A tryptophan set in a surface loop, with other aromatic and several acidic side chains for company, marks this site on a cyclophilin-like domain-containing protein from Oceanospirillales. The binder is a 124-residue nanobody, whose three variable loops are CDR1, CDR2 and CDR3. All structures and binding outcomes here are computed predictions, not measurements.

Target sequence: MRLVRAHLNALGIAMMLIPGIALSANPDTMEKTHTMNIVFDAGDQQIPATLEDSAAGRAFADMLPLTLELEDFGGGVEKIADLPTSLPDETASKGMKPAAGDITYYAPWGNLAIFRKGFKHASGLVRLGQFDADFSAIDRSGPIEVTIKRAE

Starting binder: DVQLVESGGGLVQPGGSLRLSCAYSGSTRPLFVTDWYRQAPGKERELVAGIRREGIFFADSTNYADSVKGRFTISRDSAKNTVYLQMNSLKPEDTAVYYCNARRSHRPDGPSYWGQGTQVTVSS

Folding the sequences together gives this model.
Amino acid sequence: MRLVRAHLNALGIAMMLIPGIALSANPDTMEKTHTMNIVFDAGDQQIPATLEDSAAGRAFADMLPLTLELEDFGGGVEKIADLPTSLPDETASKGMKPAAGDITYYAPWGNLAIFRKGFKHASGLVRLGQFDADFSAIDRSGPIEVTIKRAE
Amino acid sequence: DVQLVESGGGLVQPGGSLRLSCAYSGSTRPLFVTDWYRQAPGKERELVAGIRREGIFFADSTNYADSVKGRFTISRDSAKNTVYLQMNSLKPEDTAVYYCNARRSHRPDGPSYWGQGTQVTVSS
Repeated sequence: MRLVRAHLNALGIAMMLIPGIALSANPDTMEKTHTMNIVFDAGDQQIPATLEDSAAGRAFADMLPLTLELEDFGGGVEKIADLPTSLPDETASKGMKPAAGDITYYAPWGNLAIFRKGFKHASGLVRLGQFDADFSAIDRSGPIEVTIKRAE
Repeated sequence: DVQLVESGGGLVQPGGSLRLSCAYSGSTRPLFVTDWYRQAPGKERELVAGIRREGIFFADSTNYADSVKGRFTISRDSAKNTVYLQMNSLKPEDTAVYYCNARRSHRPDGPSYWGQGTQVTVSS
């Protein structure tokens, strides 16, 4: 059992350890299946992002570094670019509801899709990760070249 | 590499119909802009019709030259990787080699790909 209660509760209790049974109930730890940190280098700005520890997120991380030209799409809702190979897509039929800052893969077309704005639920979308900070260098009209790499 | 192959041209009488096909291969991502051009002998190549993807949730948009509006219809079959040009009410002035041109992006100055062309002849 994992103790969520990183607590103040070591109050002089000369008791036993609780070995062997660990649960996580920390809200931030529910999805800490991995911590692959990446950076989008947009020239004069480097923007941190975190990839999910999923088959798709790991496969995307394995193709880094990548230099891509991100182009406007969907009336400015998203930035897209081709990927050199397809990603695992077993969750694509479930889809997702994208939010601003989501880094996704659209399986039917095989492209990276970064959402500037939230939009309605779409089948075919696979979440790869999300930006951890302001991404204004990408969140604007016009094409932009980025180099995506693992954080050091 | 993206490759485009046109087909469906031929000889037809005035008032007749033809359907041109532009089949593409060699891309893992669909082409986002596909245009039909035509070139008559001694003339410059001119845009006839275009189709473009607008986004995951958006219907394709289309555009036509004034000279073909109401007679020609551009469409896409994504399952077959093919763009069609349905040409109705053909006139002798429609005689030309028809070319498809496709782009991976909406940028007008981005890389594009051309097919080899298919001849359309409208004559008695």

Residues are numbered sequentially along each chain, not by an antibody scheme. Every mutation is in the binder, and each variant is built on and compared with the running best, initially the starting design.

What effect does Arg107→Tyr have on binding to the target?

Result: Predicted binding suffers. An aromatic ring replaces a positive charge in CDR3, but neither the starting design nor the variant docks reliably, so no contact explains the decline.

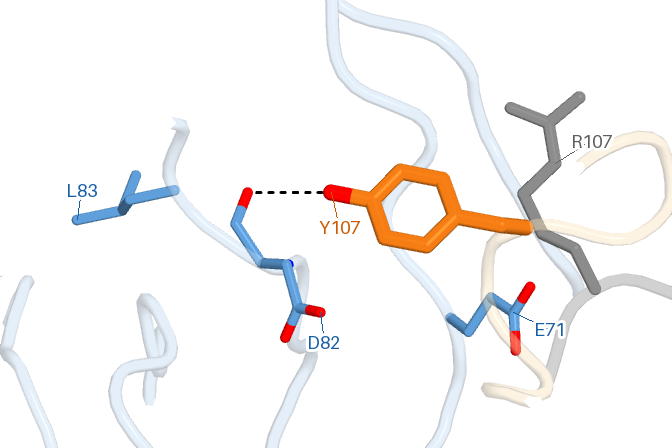
Arg107→Tyr near target Glu71, Asp82 and Leu83, with the old side chain gray, the new one orange and target residues blue. Throughout, dashed lines are the polar contacts of just the one model drawn; a bond that most other predictions lack is treated as absent in the text.

If Arg29→Leu is introduced, what happens to binding?

Result: Binding is predicted to decrease. This CDR1 position trades its charge for a branched hydrocarbon. The binder's placement stays uncertain, leaving the cause unknown.

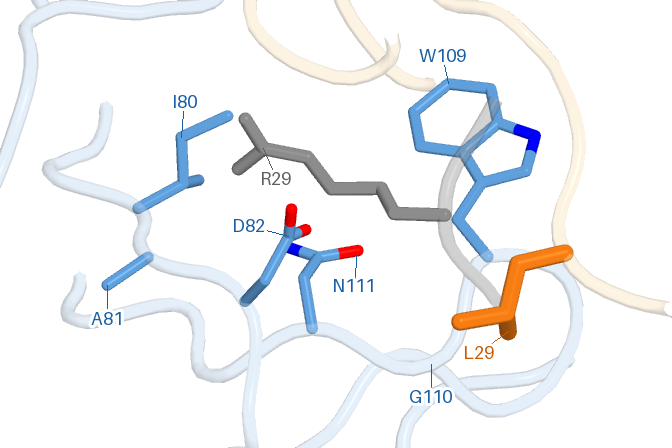
Arg29→Leu with target Ile80, Asp82, Trp109 and Asn111.

Does the Phe57→Val variant bind more tightly than the running best?

Result: No, modelled binding is weaker. Valine offers much less nonpolar surface in CDR2 than phenylalanine, though there is no dependable complex in which to check whether that matters.

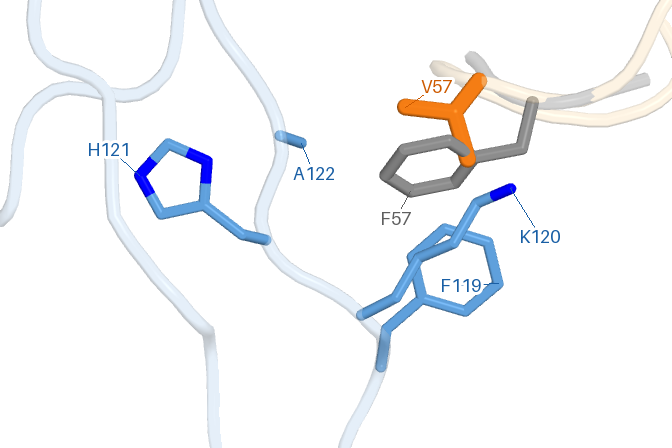
Phe57→Val with target Phe119, Lys120, His121 and Ala122.

Does Phe58→Ile retain, exceed or fall short of the binding of the running best?

Result: It falls short in the prediction. The next CDR2 position stays hydrophobic but loses its flat ring. Again, there are no trustworthy contacts to interpret.

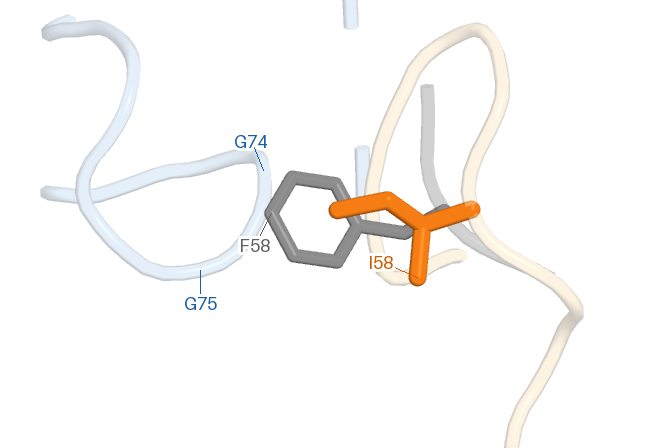
Phe58→Ile near target Gly74 and Gly75.

How does Thr28→Ile affect binding?

Result: Predicted binding improves, and this variant becomes the running best. The binder now settles into a definite position, yet Ile28 in CDR1 makes no consistent contact with the target. The benefit may be indirect, perhaps through the shape of the loop.

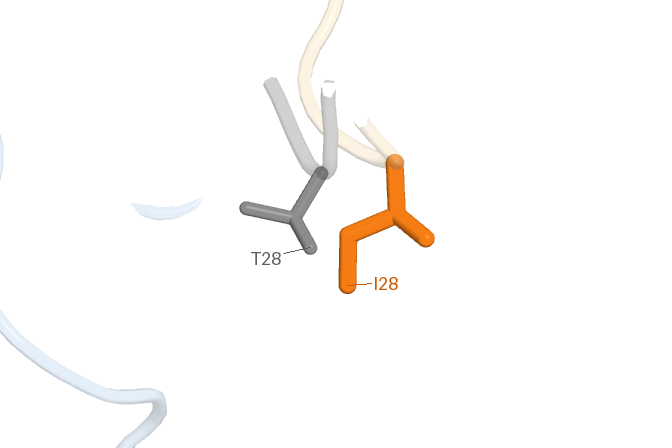
Thr28→Ile, with no target residue close enough to be drawn.

What happens to binding with Gly55→Tyr?

Result: Expected binding drops sharply. Gly55 in CDR2 grazes the target's Phe73, Gly74 and Trp109, and with tyrosine the binder no longer docks convincingly. There may be no room for a ring here, or the loop may need a backbone bend that glycine makes easily.

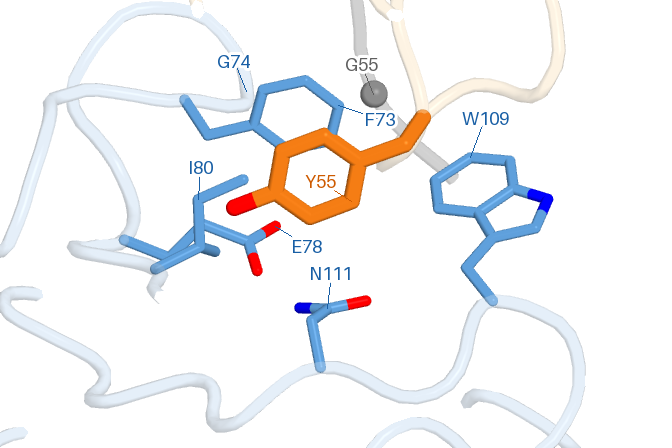
Gly55→Tyr with target Phe73, Gly74, Glu78 and Trp109.

Does Arg53→Lys/Glu54→Asp/Arg104→Lys bind more tightly than the running best?

Result: No, predicted binding is far weaker, and the docking becomes unreliable. In the running best, CDR2's Arg53 rests on target Trp109, while Glu54 makes a backbone-to-backbone hydrogen bond with target Gly74. Arg104 in CDR3 forms a salt bridge with target Asp82 and a hydrogen bond to the Trp109 backbone.

Every charge is conserved, so reach and geometry presumably matter. Lysine, for example, lacks the broad guanidinium group that lets arginine hold several partners. The three mutations cannot be judged separately here.

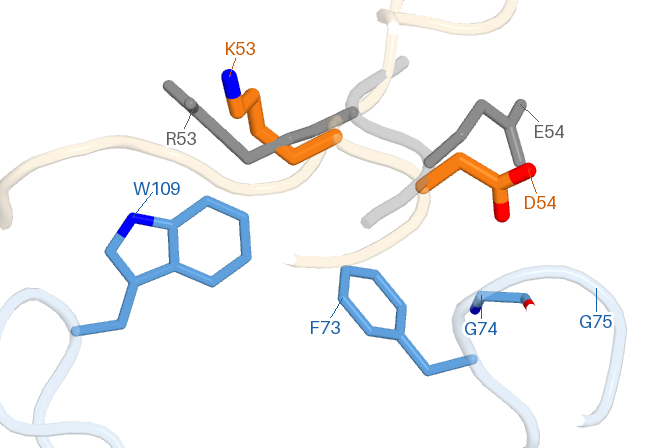
Arg53→Lys and Glu54→Asp with target Phe73, Gly74, Gly75 and Trp109.

Does Arg53→Thr/Gly55→Asn/Phe57→Arg retain, exceed or fall short of the running best?

Result: It falls far short in modelled binding, with no settled placement. Threonine shortens the side chain lying on target Trp109, and asparagine adds bulk at the closely placed glycine. Arginine puts a charge where Phe57 lies against the target's Phe119, Lys120 and Ala122. Any of these could contribute.

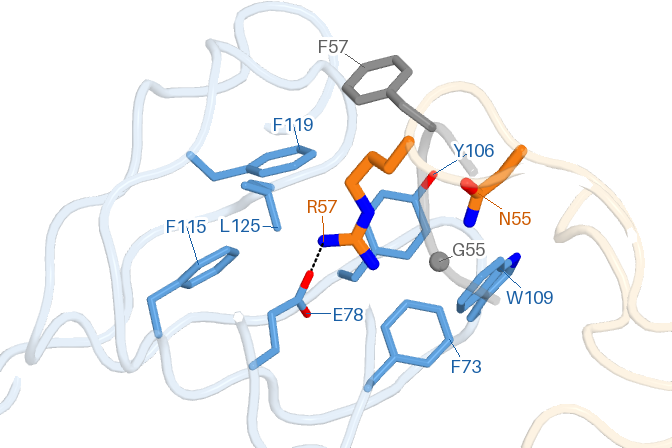
Gly55→Asn and Phe57→Arg with target Phe73, Tyr106, Trp109, Phe115 and Phe119.

What is the effect of Arg29→Gly on binding?

Result: Predicted binding improves greatly, and the mutation joins Ile28 in the running best. Arg29 gives up a salt bridge with target Asp82 and a hydrogen bond to the target's Leu83 backbone, while glycine only brushes Asp82 and Trp109.

The neighbours rearrange, however. Binder Pro30 now packs against the target's Phe73, Ile80 and Asn111, as binder Phe32 leaves Phe73 and Trp109. Glycine's small size and flexibility may let CDR1 seat itself better, something the earlier leucine would not offer.

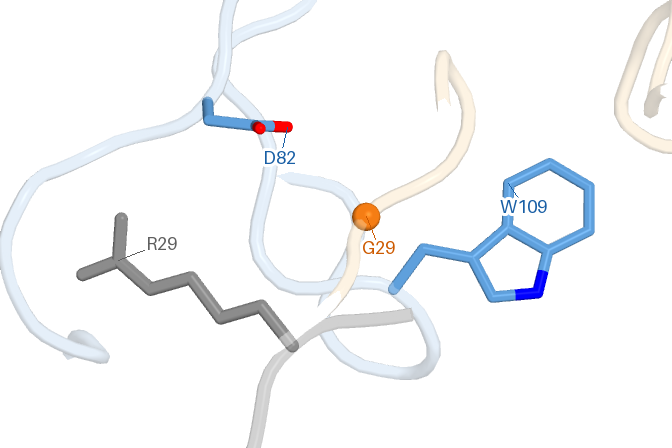
Arg29→Gly near target Asp82 and Trp109.

If Leu31→Pro is introduced, what happens to binding?

Result: Binding is predicted to decrease steeply, and the model cannot place the binder with confidence. Leu31 in CDR1 lies against the target's Glu71, Phe73 and Ile80. Proline shortens that nonpolar reach and restricts the backbone, which this arrangement of the loops apparently cannot absorb.

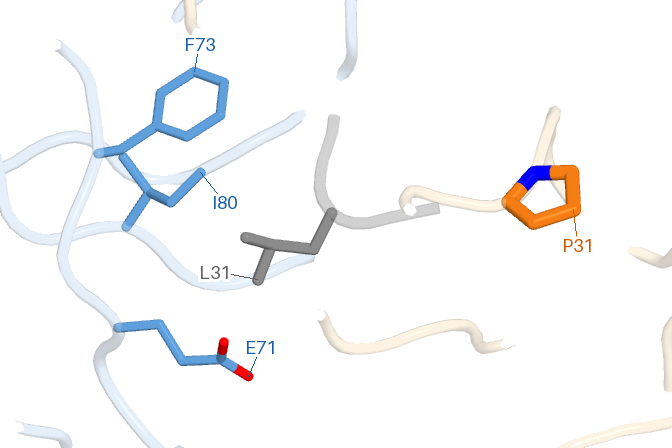
Leu31→Pro with target Glu71, Phe73 and Ile80.

Is Arg53→Ala/Glu54→Arg/Gly110→Lys a tighter binder than the running best?

Result: No, computed binding is much weaker. Ala53 still touches target Phe73 and Trp109, and Arg54 keeps the backbone hydrogen bond to target Gly74. In CDR3, where the binder's Gly110 has no lasting contact, lysine adds a salt bridge to target Glu69.

Elsewhere in CDR2, Ile56 loses target Phe119 and Phe58 loses target Gly75. A disturbed CDR2 may outweigh the new charge pair, but no single mutation can be blamed.

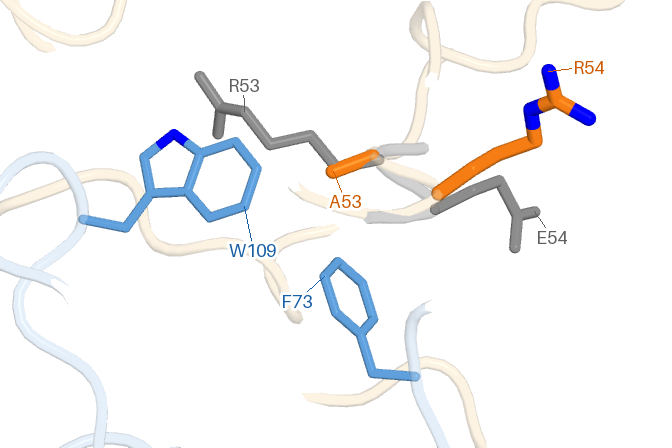
Arg53→Ala and Glu54→Arg with target Phe73 and Trp109.

Does Leu31→Pro/Arg107→Ser/Gly110→Lys retain, exceed or fall short of the running best?

Result: It exceeds it in predicted binding, and all three mutations are carried forward. The binder shifts on the target. Pro31 makes no regular contact, and Pro30 leaves the target's Phe73, Ile80 and Asn111, but binder Phe32 moves onto Phe73, Ile80 and Trp109.

In CDR3, Arg107 gives up its salt bridge with target Glu69 and its packing against target Pro143, and the serine just skims target Glu71. Lys110 takes over the pairing with Glu69. Proline at 31 is costly alone yet acceptable here, plausibly because the shift lets Phe32 cover the patch that leucine vacates. The credit belongs to the combination.

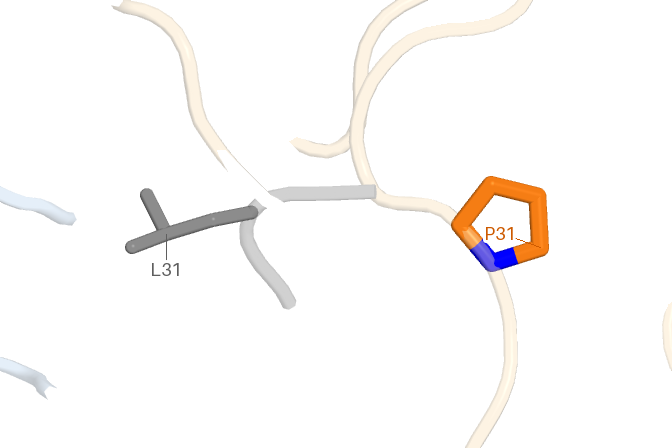
Leu31→Pro, with no target residue near enough to be drawn.

How does Arg53→Lys on its own affect binding?

Result: Predicted binding is essentially unaltered, and the running best keeps arginine. Lysine lies on target Trp109 as arginine does, and binder His106 gains a backbone hydrogen bond with target Glu71. Either long side chain seems to suit the indole ring. This casts suspicion on Glu54→Asp or Arg104→Lys in the earlier conservative triple, although the background differs.

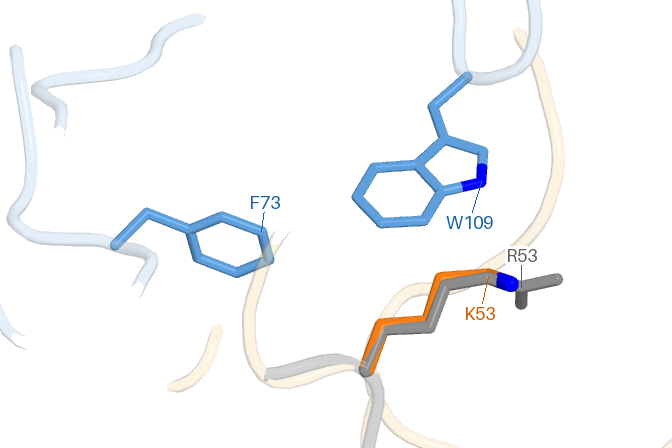
Arg53→Lys with target Phe73 and Trp109.

What happens to binding with Ile56→Ala?

Result: Modelled binding decreases. Ile56 in CDR2 fits against the target's Glu78, Tyr106 and Leu125. Alanine keeps Tyr106 and meets Trp109, but misses the other two. Binder Phe57 also loses target Pro98 and Phe115, and binder Phe32 loses target Asn111.

New contacts from binder Phe58 to target Phe119 and from the binder's His106 to target Glu71 do not compensate. Isoleucine's bulk probably fills this recess and steadies its neighbours.

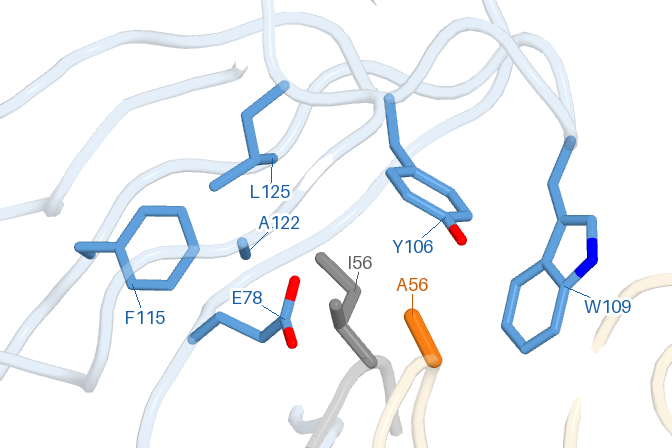
Ile56→Ala with target Glu78, Tyr106, Trp109 and Leu125.

Does the Ile28→Pro variant bind more tightly than the running best?

Result: No, expected binding is essentially unchanged, and isoleucine stays. Ile28 now lightly touches the target's Asp82, Leu83, Trp109 and Gly110. Proline packs against Asp82, a contact that seems to add little at this edge of the interface.

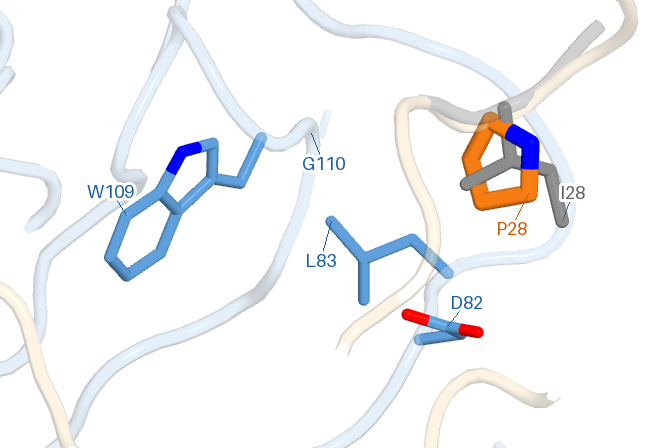
Ile28→Pro with target Asp82, Leu83, Trp109 and Gly110.

Does Ile28→Val retain, exceed or fall short of the running best?

Result: It is predicted to retain about the same binding, and is not carried forward. Valine also replaces isoleucine's glancing contacts with packing on target Asp82. Three nonpolar residues perform alike here, suggesting that exact shape matters little.

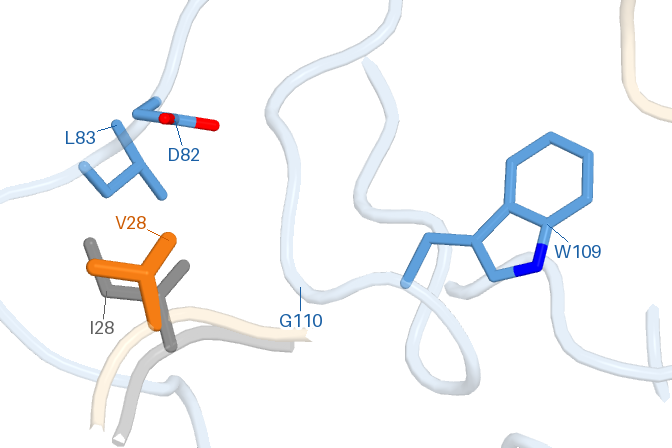
Ile28→Val with target Asp82, Leu83, Trp109 and Gly110.

What effect does Phe58→Lys/Arg104→Leu/Ser105→Tyr have on binding?

Result: Predicted binding suffers badly, and no reliable complex forms. Lysine replaces the ring that covers target Gly74 and Val77. Leucine cannot reproduce Arg104's salt bridge to target Asp82 or its side-chain hydrogen bonding. Tyrosine is far larger than Ser105, which hydrogen-bonds to target Glu71 from CDR3. With three contact points altered together, their shares of the loss are unknown.

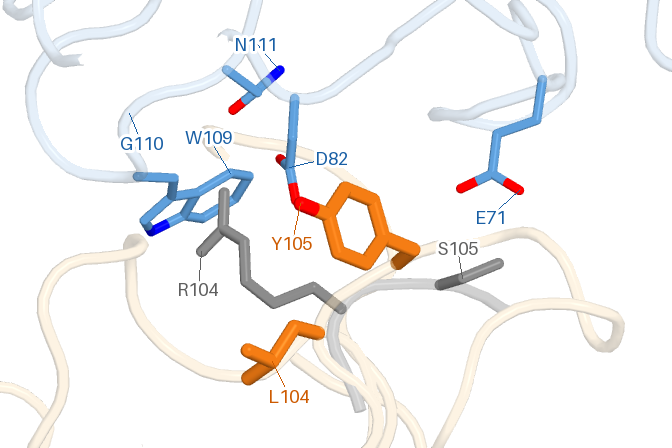
Arg104→Leu and Ser105→Tyr with target Glu71, Asp82, Trp109 and Asn111.

If Gly29→Asp/Ile56→Leu/Phe57→Arg is introduced, what happens to binding?

Result: Computed binding decreases sharply, and the binder's position becomes uncertain. Aspartate adds a charged side chain where glycine just reaches target Trp109. Leucine changes the branching that fits target Glu78, Tyr106 and Leu125. Arginine removes the ring nestled among the target's Pro98, Phe115, Phe119, Lys120 and Ala122. That largely nonpolar patch seems a poor home for a charge, but Phe57→Arg is never tested alone.

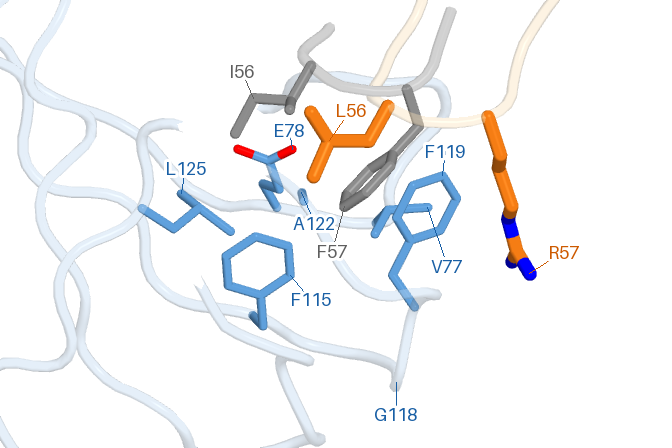
Ile56→Leu and Phe57→Arg with target Glu78, Phe115, Phe119, Ala122 and Leu125.

The best design overall carries Thr28→Ile/Arg29→Gly/Leu31→Pro/Arg107→Ser/Gly110→Lys. It has a confidently modelled interface and is predicted to bind far better than the start.

Final binder: DVQLVESGGGLVQPGGSLRLSCAYSGSIGPPFVTDWYRQAPGKERELVAGIRREGIFFADSTNYADSVKGRFTISRDSAKNTVYLQMNSLKPEDTAVYYCNARRSHSPDKPSYWGQGTQVTVSS

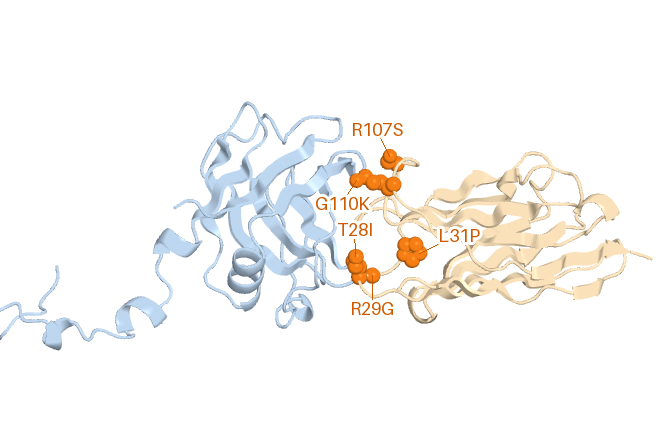
The whole final complex, with the target pale blue, the binder pale orange and side chains that differ from the start as orange spheres.

What does this target want from a binder?

The predictions favor nonpolar cover for its aromatic residues. Binder Phe32 lies across target Phe73, Ile80, Trp109 and Asn111, with the binder's Pro30 also on Trp109 and its His106 on Phe73. Position 53 meets Trp109 equally well with arginine or lysine. In CDR2, the preference is for a bulky isoleucine at 56 against target Tyr106 and Leu125, a phenylalanine at 57 in the patch around target Phe115 and Phe119, and another at 58 over target Gly74 and Val77.

Polar contacts complete the modelled interface: binder Arg104 with target Asp82, Ser105 with Glu71, Lys110 with Glu69, and the backbone of position 54 with Gly74. The side chains at 104, 105 and 110 are only changed alongside others, so their individual worth is less certain.

The predictions also favor glycine at binder positions 29 and 55, and accept isoleucine, valine or proline at 28. They argue against bulk at 55, shrinking 56, replacing the rings at 57 and 58, and introducing proline at 31 without the accompanying CDR3 mutations. A salt bridge is not enough to judge a design by, since a large predicted gain here comes with the loss of one.